The target is the flagellar FliJ protein from Betaproteobacteria.

Target sequence: MPRSFPFQTVLDLSRLRLDEAARALAKLLANEQASSRTLGMLERYRDEYQTRLTEAARNGISPGRWRNFQAFLGQLDGAIAQQRQALDASKRQSADGQKTWLERRGRTRAFDTLSERHRSSEERAEDRREQKRSDELSMNRFHSSRP

Starting minibinder: MLAEEIERRLRELEELIRGTDPDDRDNDLFYSFLRFIRSVAKSTPNKDVVDFLLDAAERFAERLIRDDRRR

Here is the predicted structure of the unmutated complex.
Amino acid sequence: MPRSFPFQTVLDLSRLRLDEAARALAKLLANEQASSRTLGMLERYRDEYQTRLTEAARNGISPGRWRNFQAFLGQLDGAIAQQRQALDASKRQSADGQKTWLERRGRTRAFDTLSERHRSSEERAEDRREQKRSDELSMNRFHSSRP
Amino acid sequence: MLAEEIERRLRELEELIRGTDPDDRDNDLFYSFLRFIRSVAKSTPNKDVVDFLLDAAERFAERLIRDDRRR
């Protein structure tokens, strides 16, 4: 009978840790994507707002209101800058999560390789024992049949 | 932060501006910004960005009211 793989518990643990890293990475990537979409919405609106403000100026906006709307556009640019920083942070978090996931995948693959080598080695050892047993039975029948 | 609380702040801003100068076409730009804030609030879980935009809208409304009173 083949012997069990001596590091099976470590392999099983490495698979659990890999699954944890994969789920964590998926969440980080989803957060990064959401952050990117928010930035796109803000940037698009800023451009549309600038266009509408320019059209309003052509149609006779008062100088005081023009200054107030321009100050508001500056605040919108501030929101965009904040969201760019949030996106950059989320990208760093995703990169860190990918490093962890890759490390754990490599560890699990290494133990998977050792597990396959162990199985193959045990199968070859069992095949040799069966062939040796078969050879011994043939030799015994040959010798006992000699006069 | 609840979606109902965001809607209430938006409605208060709309009412505040409507009471200052109902015929002022410059308020159309402000109403468009409030509609945008609604859209962002529905599309993102990032409450900090929504709060930032609401705070900016509230400050802008205060400036509009000040300017309207001086006329």

Every structure and outcome here is a computed prediction, unconfirmed by experiment.

The first step changes the binder's alanine 56 to isoleucine, and binding is expected to stay about the same. On helix 3, Ala56 rests against target Gln75, and isoleucine also reaches target Phe72. Losses elsewhere, including binder Asn46's hydrogen bond to target Gln83, may offset that gain. The starting design remains the incumbent, the best so far.

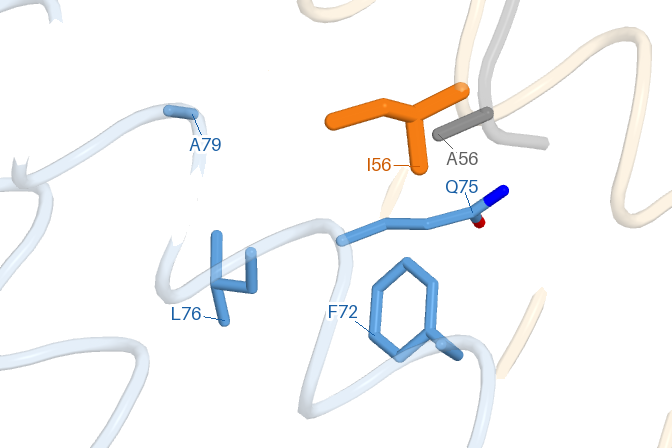
Alanine 56 to isoleucine, with the old side chain gray, the new one orange, and target Phe72, Gln75, Leu76 and Ala79 blue. These views use one predicted model apiece and draw its polar contacts as dashes; the text counts only contacts that most of the models share.

Next come aspartate 24 to glutamate and alanine 56 to histidine. This variant is expected to be a far weaker binder. In the incumbent, loop residue Asp24 forms a salt bridge with target Arg65, and Ala56 meets target Gln75. The variant cannot be placed reliably, so the fate of those contacts is unknown, and both edits are dropped.

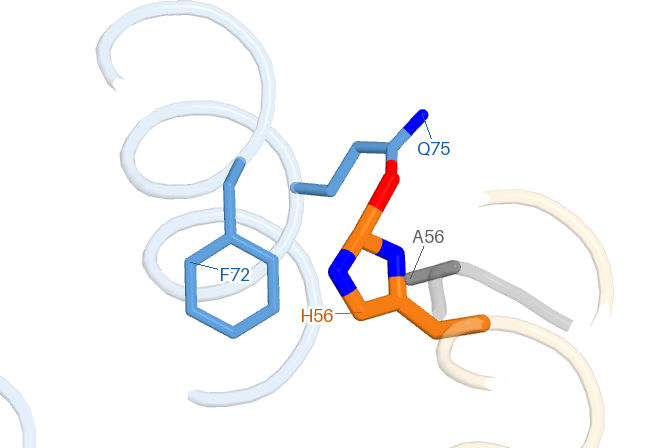
Alanine 56 to histidine, near target Phe72 and Gln75.

Pairing aspartate 24 to glutamate with alanine 57 to glutamine is also expected to give a far weaker binder. Binder Ala57, on helix 3, only grazes target Phe72, and the variant has no dependable bound arrangement. Glu24 is common to both setbacks but is never tested alone. The incumbent stands.

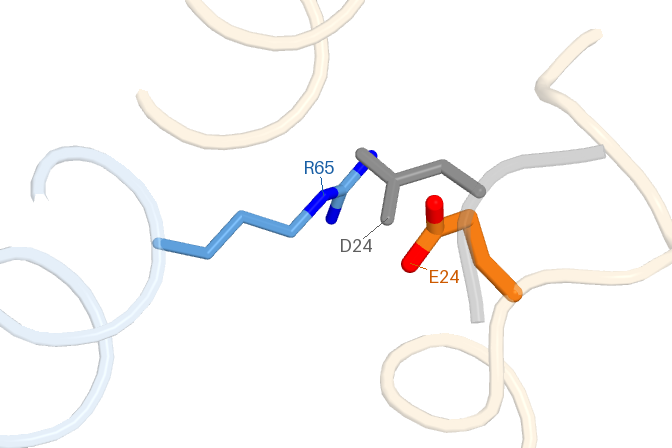
Aspartate 24 to glutamate, beside target Arg65.

The next step combines phenylalanine 36 to lysine, arginine 59 to lysine and phenylalanine 60 to alanine. A weaker binder is expected, and the edits are discarded. Binder Phe36, on helix 2, covers target Met41, Leu42 and Tyr45. On helix 3, Phe60 meets target Asn68, Phe69 and Phe72, while Arg59 hardly reaches the target. The variant's placement is uncertain, but stripping two rings from a largely hydrophobic interface is a plausible cost.

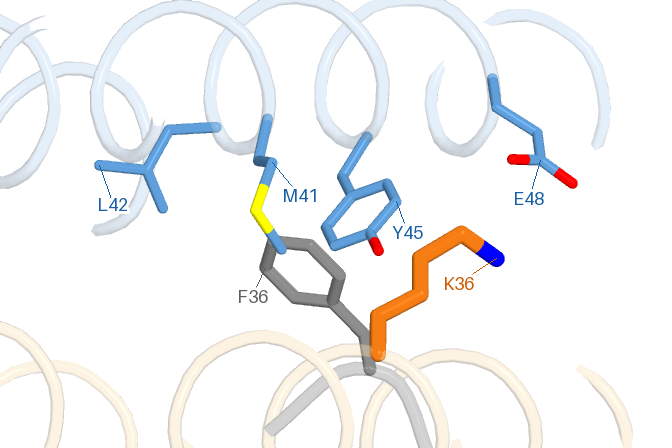
Phenylalanine 36 to lysine, with target Met41, Leu42, Tyr45 and Glu48.

With serine 32 to tryptophan, alanine 56 to leucine and leucine 64 to glutamate, the design is expected to be a much weaker binder. Beforehand, the binder's Ser32 hydrogen-bonds to target Arg52, its Ala56 touches target Gln75, and its Leu64 skims target Arg65. Added bulk or charge could be responsible, but no trustworthy complex emerges to tell. None is kept.

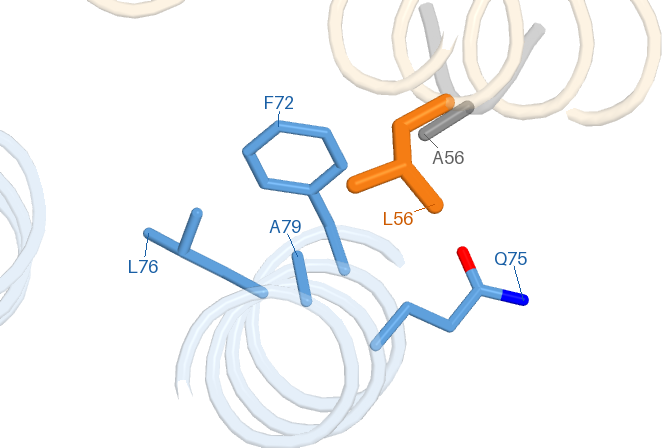
Alanine 56 to leucine, among target Phe72, Gln75, Leu76 and Ala79.

Changing serine 39 to glutamine is expected to make a stronger binder. Serine at this helix 2 position scarcely reaches target Met41, whereas glutamine lies against it, so the extra length probably helps. This design becomes the incumbent.

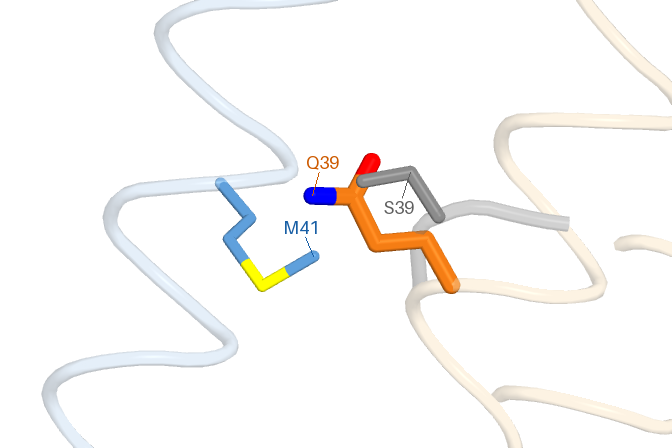
Serine 39 to glutamine, next to target Met41.

The following step makes three edits: arginine 25 to glutamate, phenylalanine 36 to leucine and phenylalanine 60 to tryptophan. The result is expected to be a stronger binder, and all three carry forward. Binder position 25 stays marginal, and Leu36 keeps target Met41 and Tyr45 but lets go of Leu42. Binder Trp60 keeps target Phe72 and trades Asn68 and Phe69 for Tyr49, perhaps because its broader ring suits this aromatic patch.

Elsewhere, binder Val40 and Ser43 engage target Thr38, and the backbone hydrogen bond to target Tyr45 passes from binder Phe33 to Leu29. The binder's Ser32 loses its hydrogen bond and Gln39 its packing. No single edit can claim the gain.

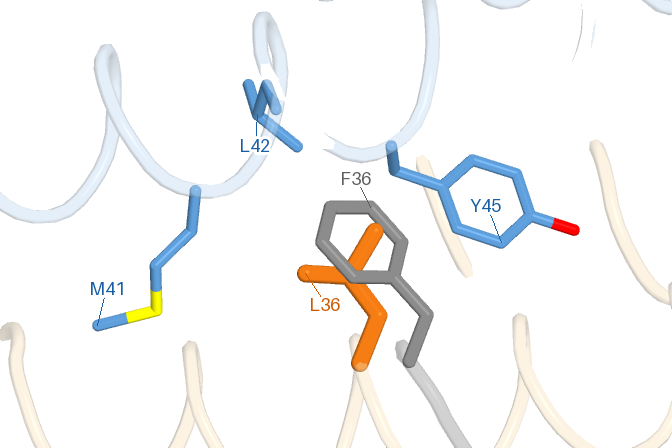
Phenylalanine 36 to leucine, with target Met41, Leu42 and Tyr45.

Alanine 56 to glycine follows, and a far weaker binder is expected. Without the methyl group, contact with target Gln75 nearly vanishes. Binder Trp60 also loses target Tyr49, and binder Arg63 loses target Asn68, suggesting that flexible glycine unsettles helix 3. Alanine stays.

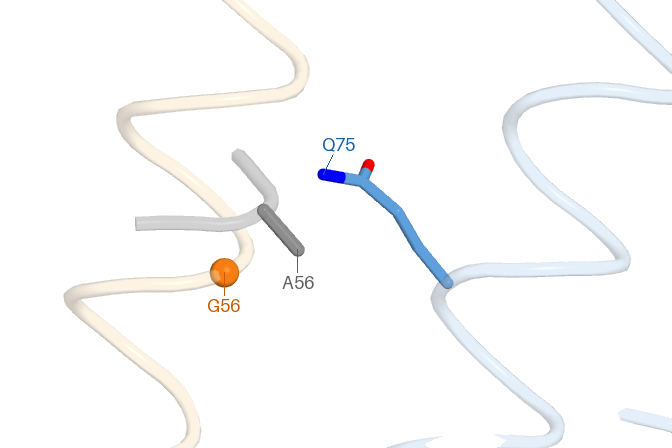
Alanine 56 to glycine, beside target Gln75.

Changing arginine 63 to isoleucine leaves predicted binding essentially unchanged. From helix 3, arginine touches target Asn68 and Ala71 and hydrogen-bonds to Gln75. Isoleucine keeps only the Asn68 contact, so the others appear dispensable. The incumbent is retained.

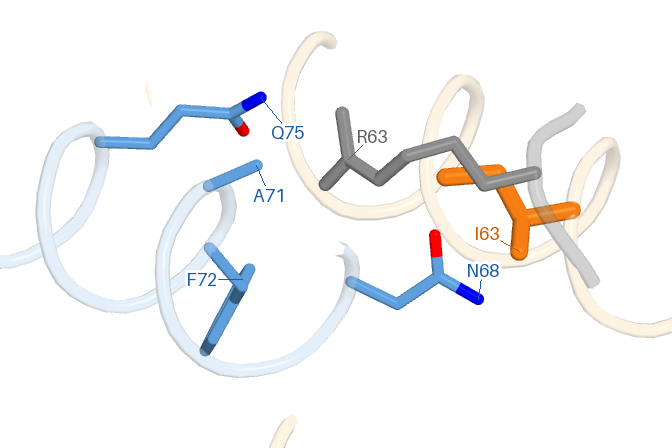
Arginine 63 to isoleucine, near target Asn68, Ala71, Phe72 and Gln75.

With phenylalanine 52 to tryptophan, the design is expected to be a comparable binder. Either ring on helix 3 lies over target Gly78 and Ala79. Tryptophan adds target Gln82 without apparent benefit and is not adopted.

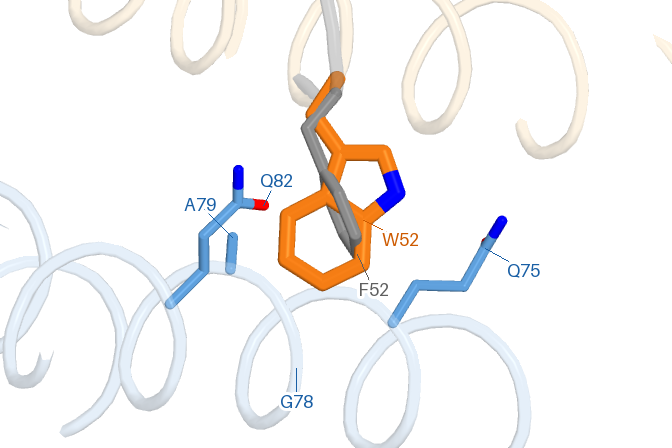
Phenylalanine 52 to tryptophan, with target Gln75, Gly78, Ala79 and Gln82.

Aspartate 26 to tyrosine and valine 49 to methionine together are expected to yield a stronger binder. On helix 2, Tyr26 exchanges a salt bridge with target Arg65 for packing against Arg65 and Phe69. On helix 3, where valine only brushes target Gln83, Met49 spans target Ala79, Gln82 and Gln83. Binder Ala56 also gains target Phe72. Fuller packing at both ends of the interface may explain the gain, and the pair joins the incumbent.

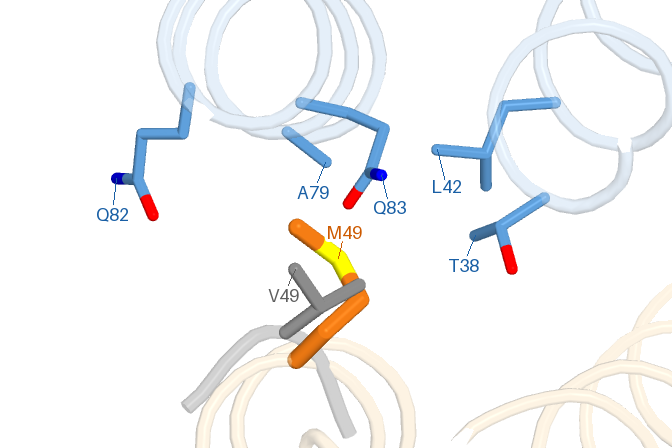
Valine 49 to methionine, among target Thr38, Leu42, Ala79, Gln82 and Gln83.

The next step tries tyrosine 26 to aspartate, leucine 29 to methionine and alanine 56 to isoleucine. Expected binding is about level, so the incumbent holds. Binder Asp26 recovers its salt bridge, and Ile56 touches the same residues as alanine. On helix 2, Met29 keeps target Tyr49 and Arg52, loses Phe69 and adds packing with Tyr45 and Glu48. Binder Tyr26 thus seems replaceable, at least in this company.

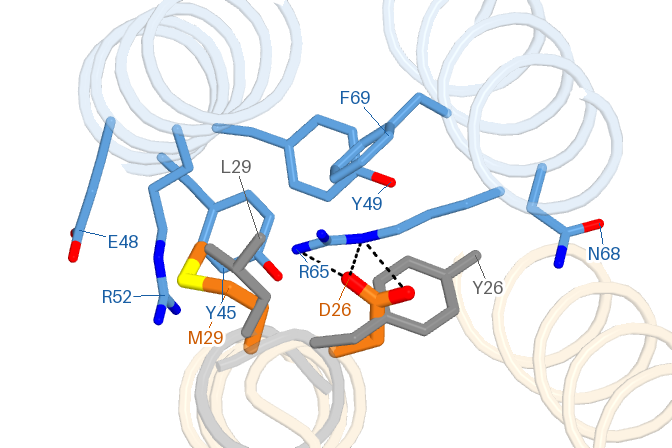
Leucine 29 to methionine and tyrosine 26 to aspartate, with target Tyr45, Glu48, Tyr49, Arg52, Arg65 and Phe69.

Leucine 16 to methionine is expected to make no real difference to binding. Neither side chain at this helix 1 position contacts the target consistently, and leucine is kept.

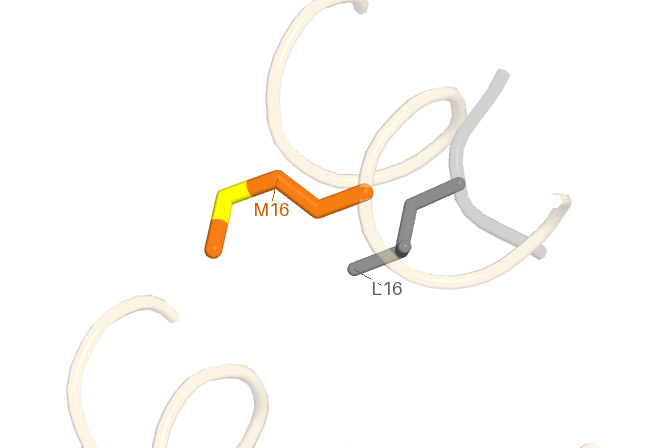
Leucine 16 to methionine, with no target residue close enough to draw.

Changing leucine 53 to glutamate is expected to produce a much weaker binder. Leu53, on helix 3, nestles against target Leu42, and the variant finds no convincing position on the target. Burying a charge at this hydrophobic contact is the likely cost, and the edit is rejected.

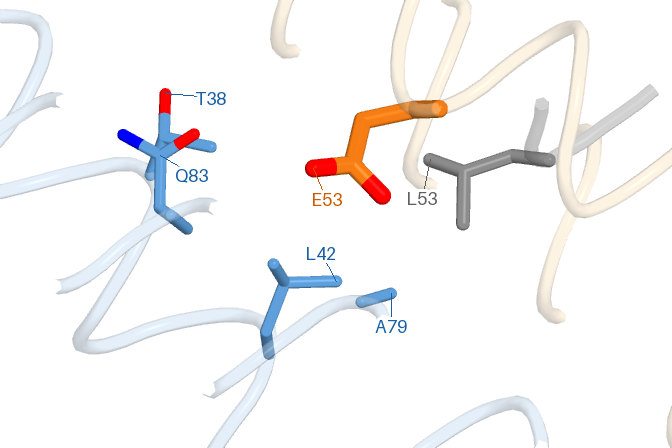
Leucine 53 to glutamate, near target Thr38, Leu42, Ala79 and Gln83.

After aspartate 67 to glutamate, a similar binder is expected. This helix 3 residue swaps a hydrogen bond to target Asn68 for a salt bridge with target Arg65, apparently an even trade. The incumbent keeps aspartate.

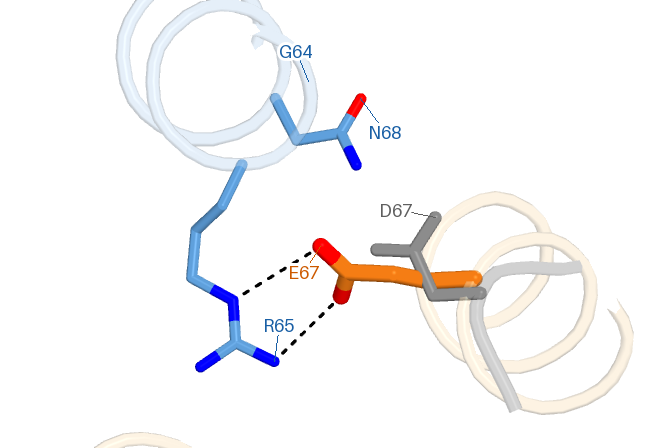
Aspartate 67 to glutamate, beside target Gly64, Arg65 and Asn68.

Another step combines tyrosine 26 to leucine, methionine 49 to leucine and phenylalanine 52 to tryptophan. Predicted binding holds steady, and none is adopted. Binder Leu26 keeps target Phe69 and exchanges Arg65 for the target's Ala56. Binder Leu49 makes only glancing contacts, while Trp52 adds target Gln75. New packing by binder Ser32, Leu36 and Ser43 may help make up for the missing methionine.

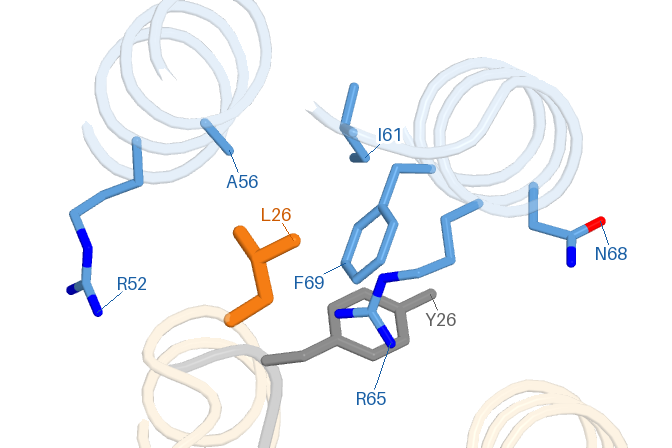
Tyrosine 26 to leucine, with target Arg52, Ala56, Ile61, Arg65, Asn68 and Phe69.

Arginine 63 to glycine is expected to give an equivalent binder. Contact with target Asn68 fades, while binder Glu25 and Tyr26 gain contacts elsewhere. Like the isoleucine edit, this suggests that the side chain at binder position 63 matters little. The incumbent is unchanged.

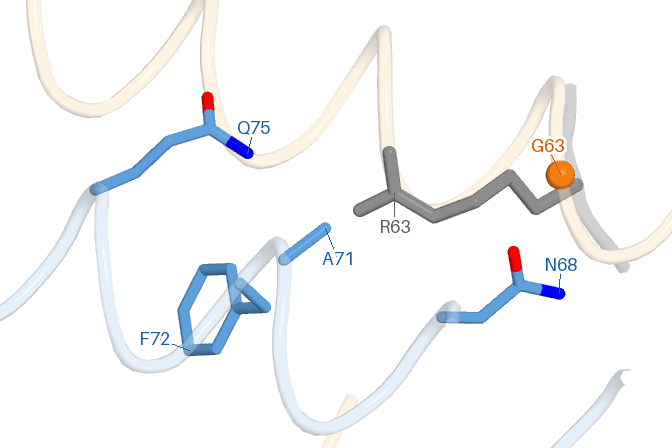
Arginine 63 to glycine, near target Asn68, Ala71, Phe72 and Gln75.

With glutamate 25 to aspartate and tryptophan 60 to leucine, the design is expected to be a far weaker binder. Binder Glu25 sits near the like-charged target Glu55, whereas Asp25 has no lasting contact. Binder Leu60 touches target Asn68, Phe69 and Phe72 but misses Tyr49. Losing the large ring seems the likelier cause, though the edits are not separated. Both are dropped.

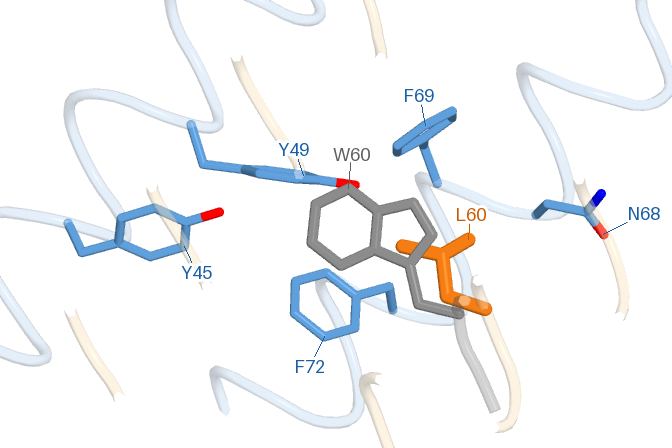
Tryptophan 60 to leucine, among target Tyr45, Tyr49, Asn68, Phe69 and Phe72.

The best design overall carries Glu25, Tyr26, Leu36, Gln39, Met49 and Trp60. It is expected to be a far stronger binder than the start, and its interface is predicted with confidence.

Final sequence: MLAEEIERRLRELEELIRGTDPDDEYNDLFYSFLRLIRQVAKSTPNKDMVDFLLDAAERWAERLIRDDRRR

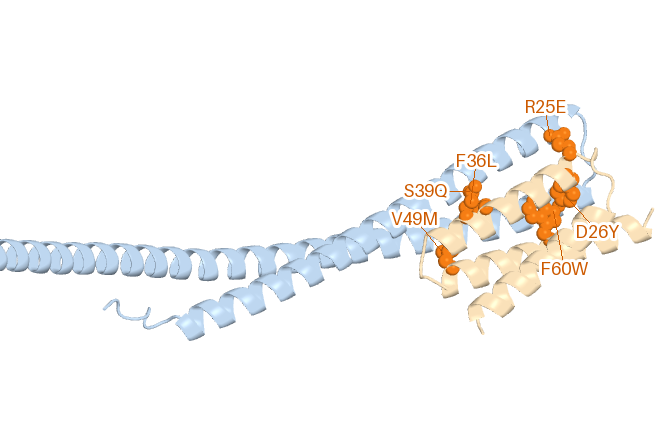
The whole final complex, with the target pale blue, the binder pale orange and side chains that differ from the start as orange spheres.

Against FliJ, the predictions favor a largely hydrophobic face on binder helices 2 and 3. At its center, Leu29, Phe33 and a large aromatic residue at 60 cover the target's Tyr45, Tyr49, Phe69 and Phe72. Alongside, the binder's nonpolar Leu36, Val40 and Leu53 meet target Met41, Thr38 and Leu42, respectively, and either phenylalanine or tryptophan at binder position 52 covers target Ala79. Binder Tyr26 and Met49 extend the packing and are favored as a pair, though other combinations do about as well. Binder Gln39 helps when introduced, but its contact does not persist.

Binder position 56 suits alanine or isoleucine, while 16, 63 and 67 tolerate the edits tried without gaining from them. The predictions argue most directly against glycine at 56 and a negative charge at 53. Less certainly, since the evidence comes from combined edits, they also disfavor glutamate at 24, histidine or leucine at 56, and giving up the aromatic ring at 60.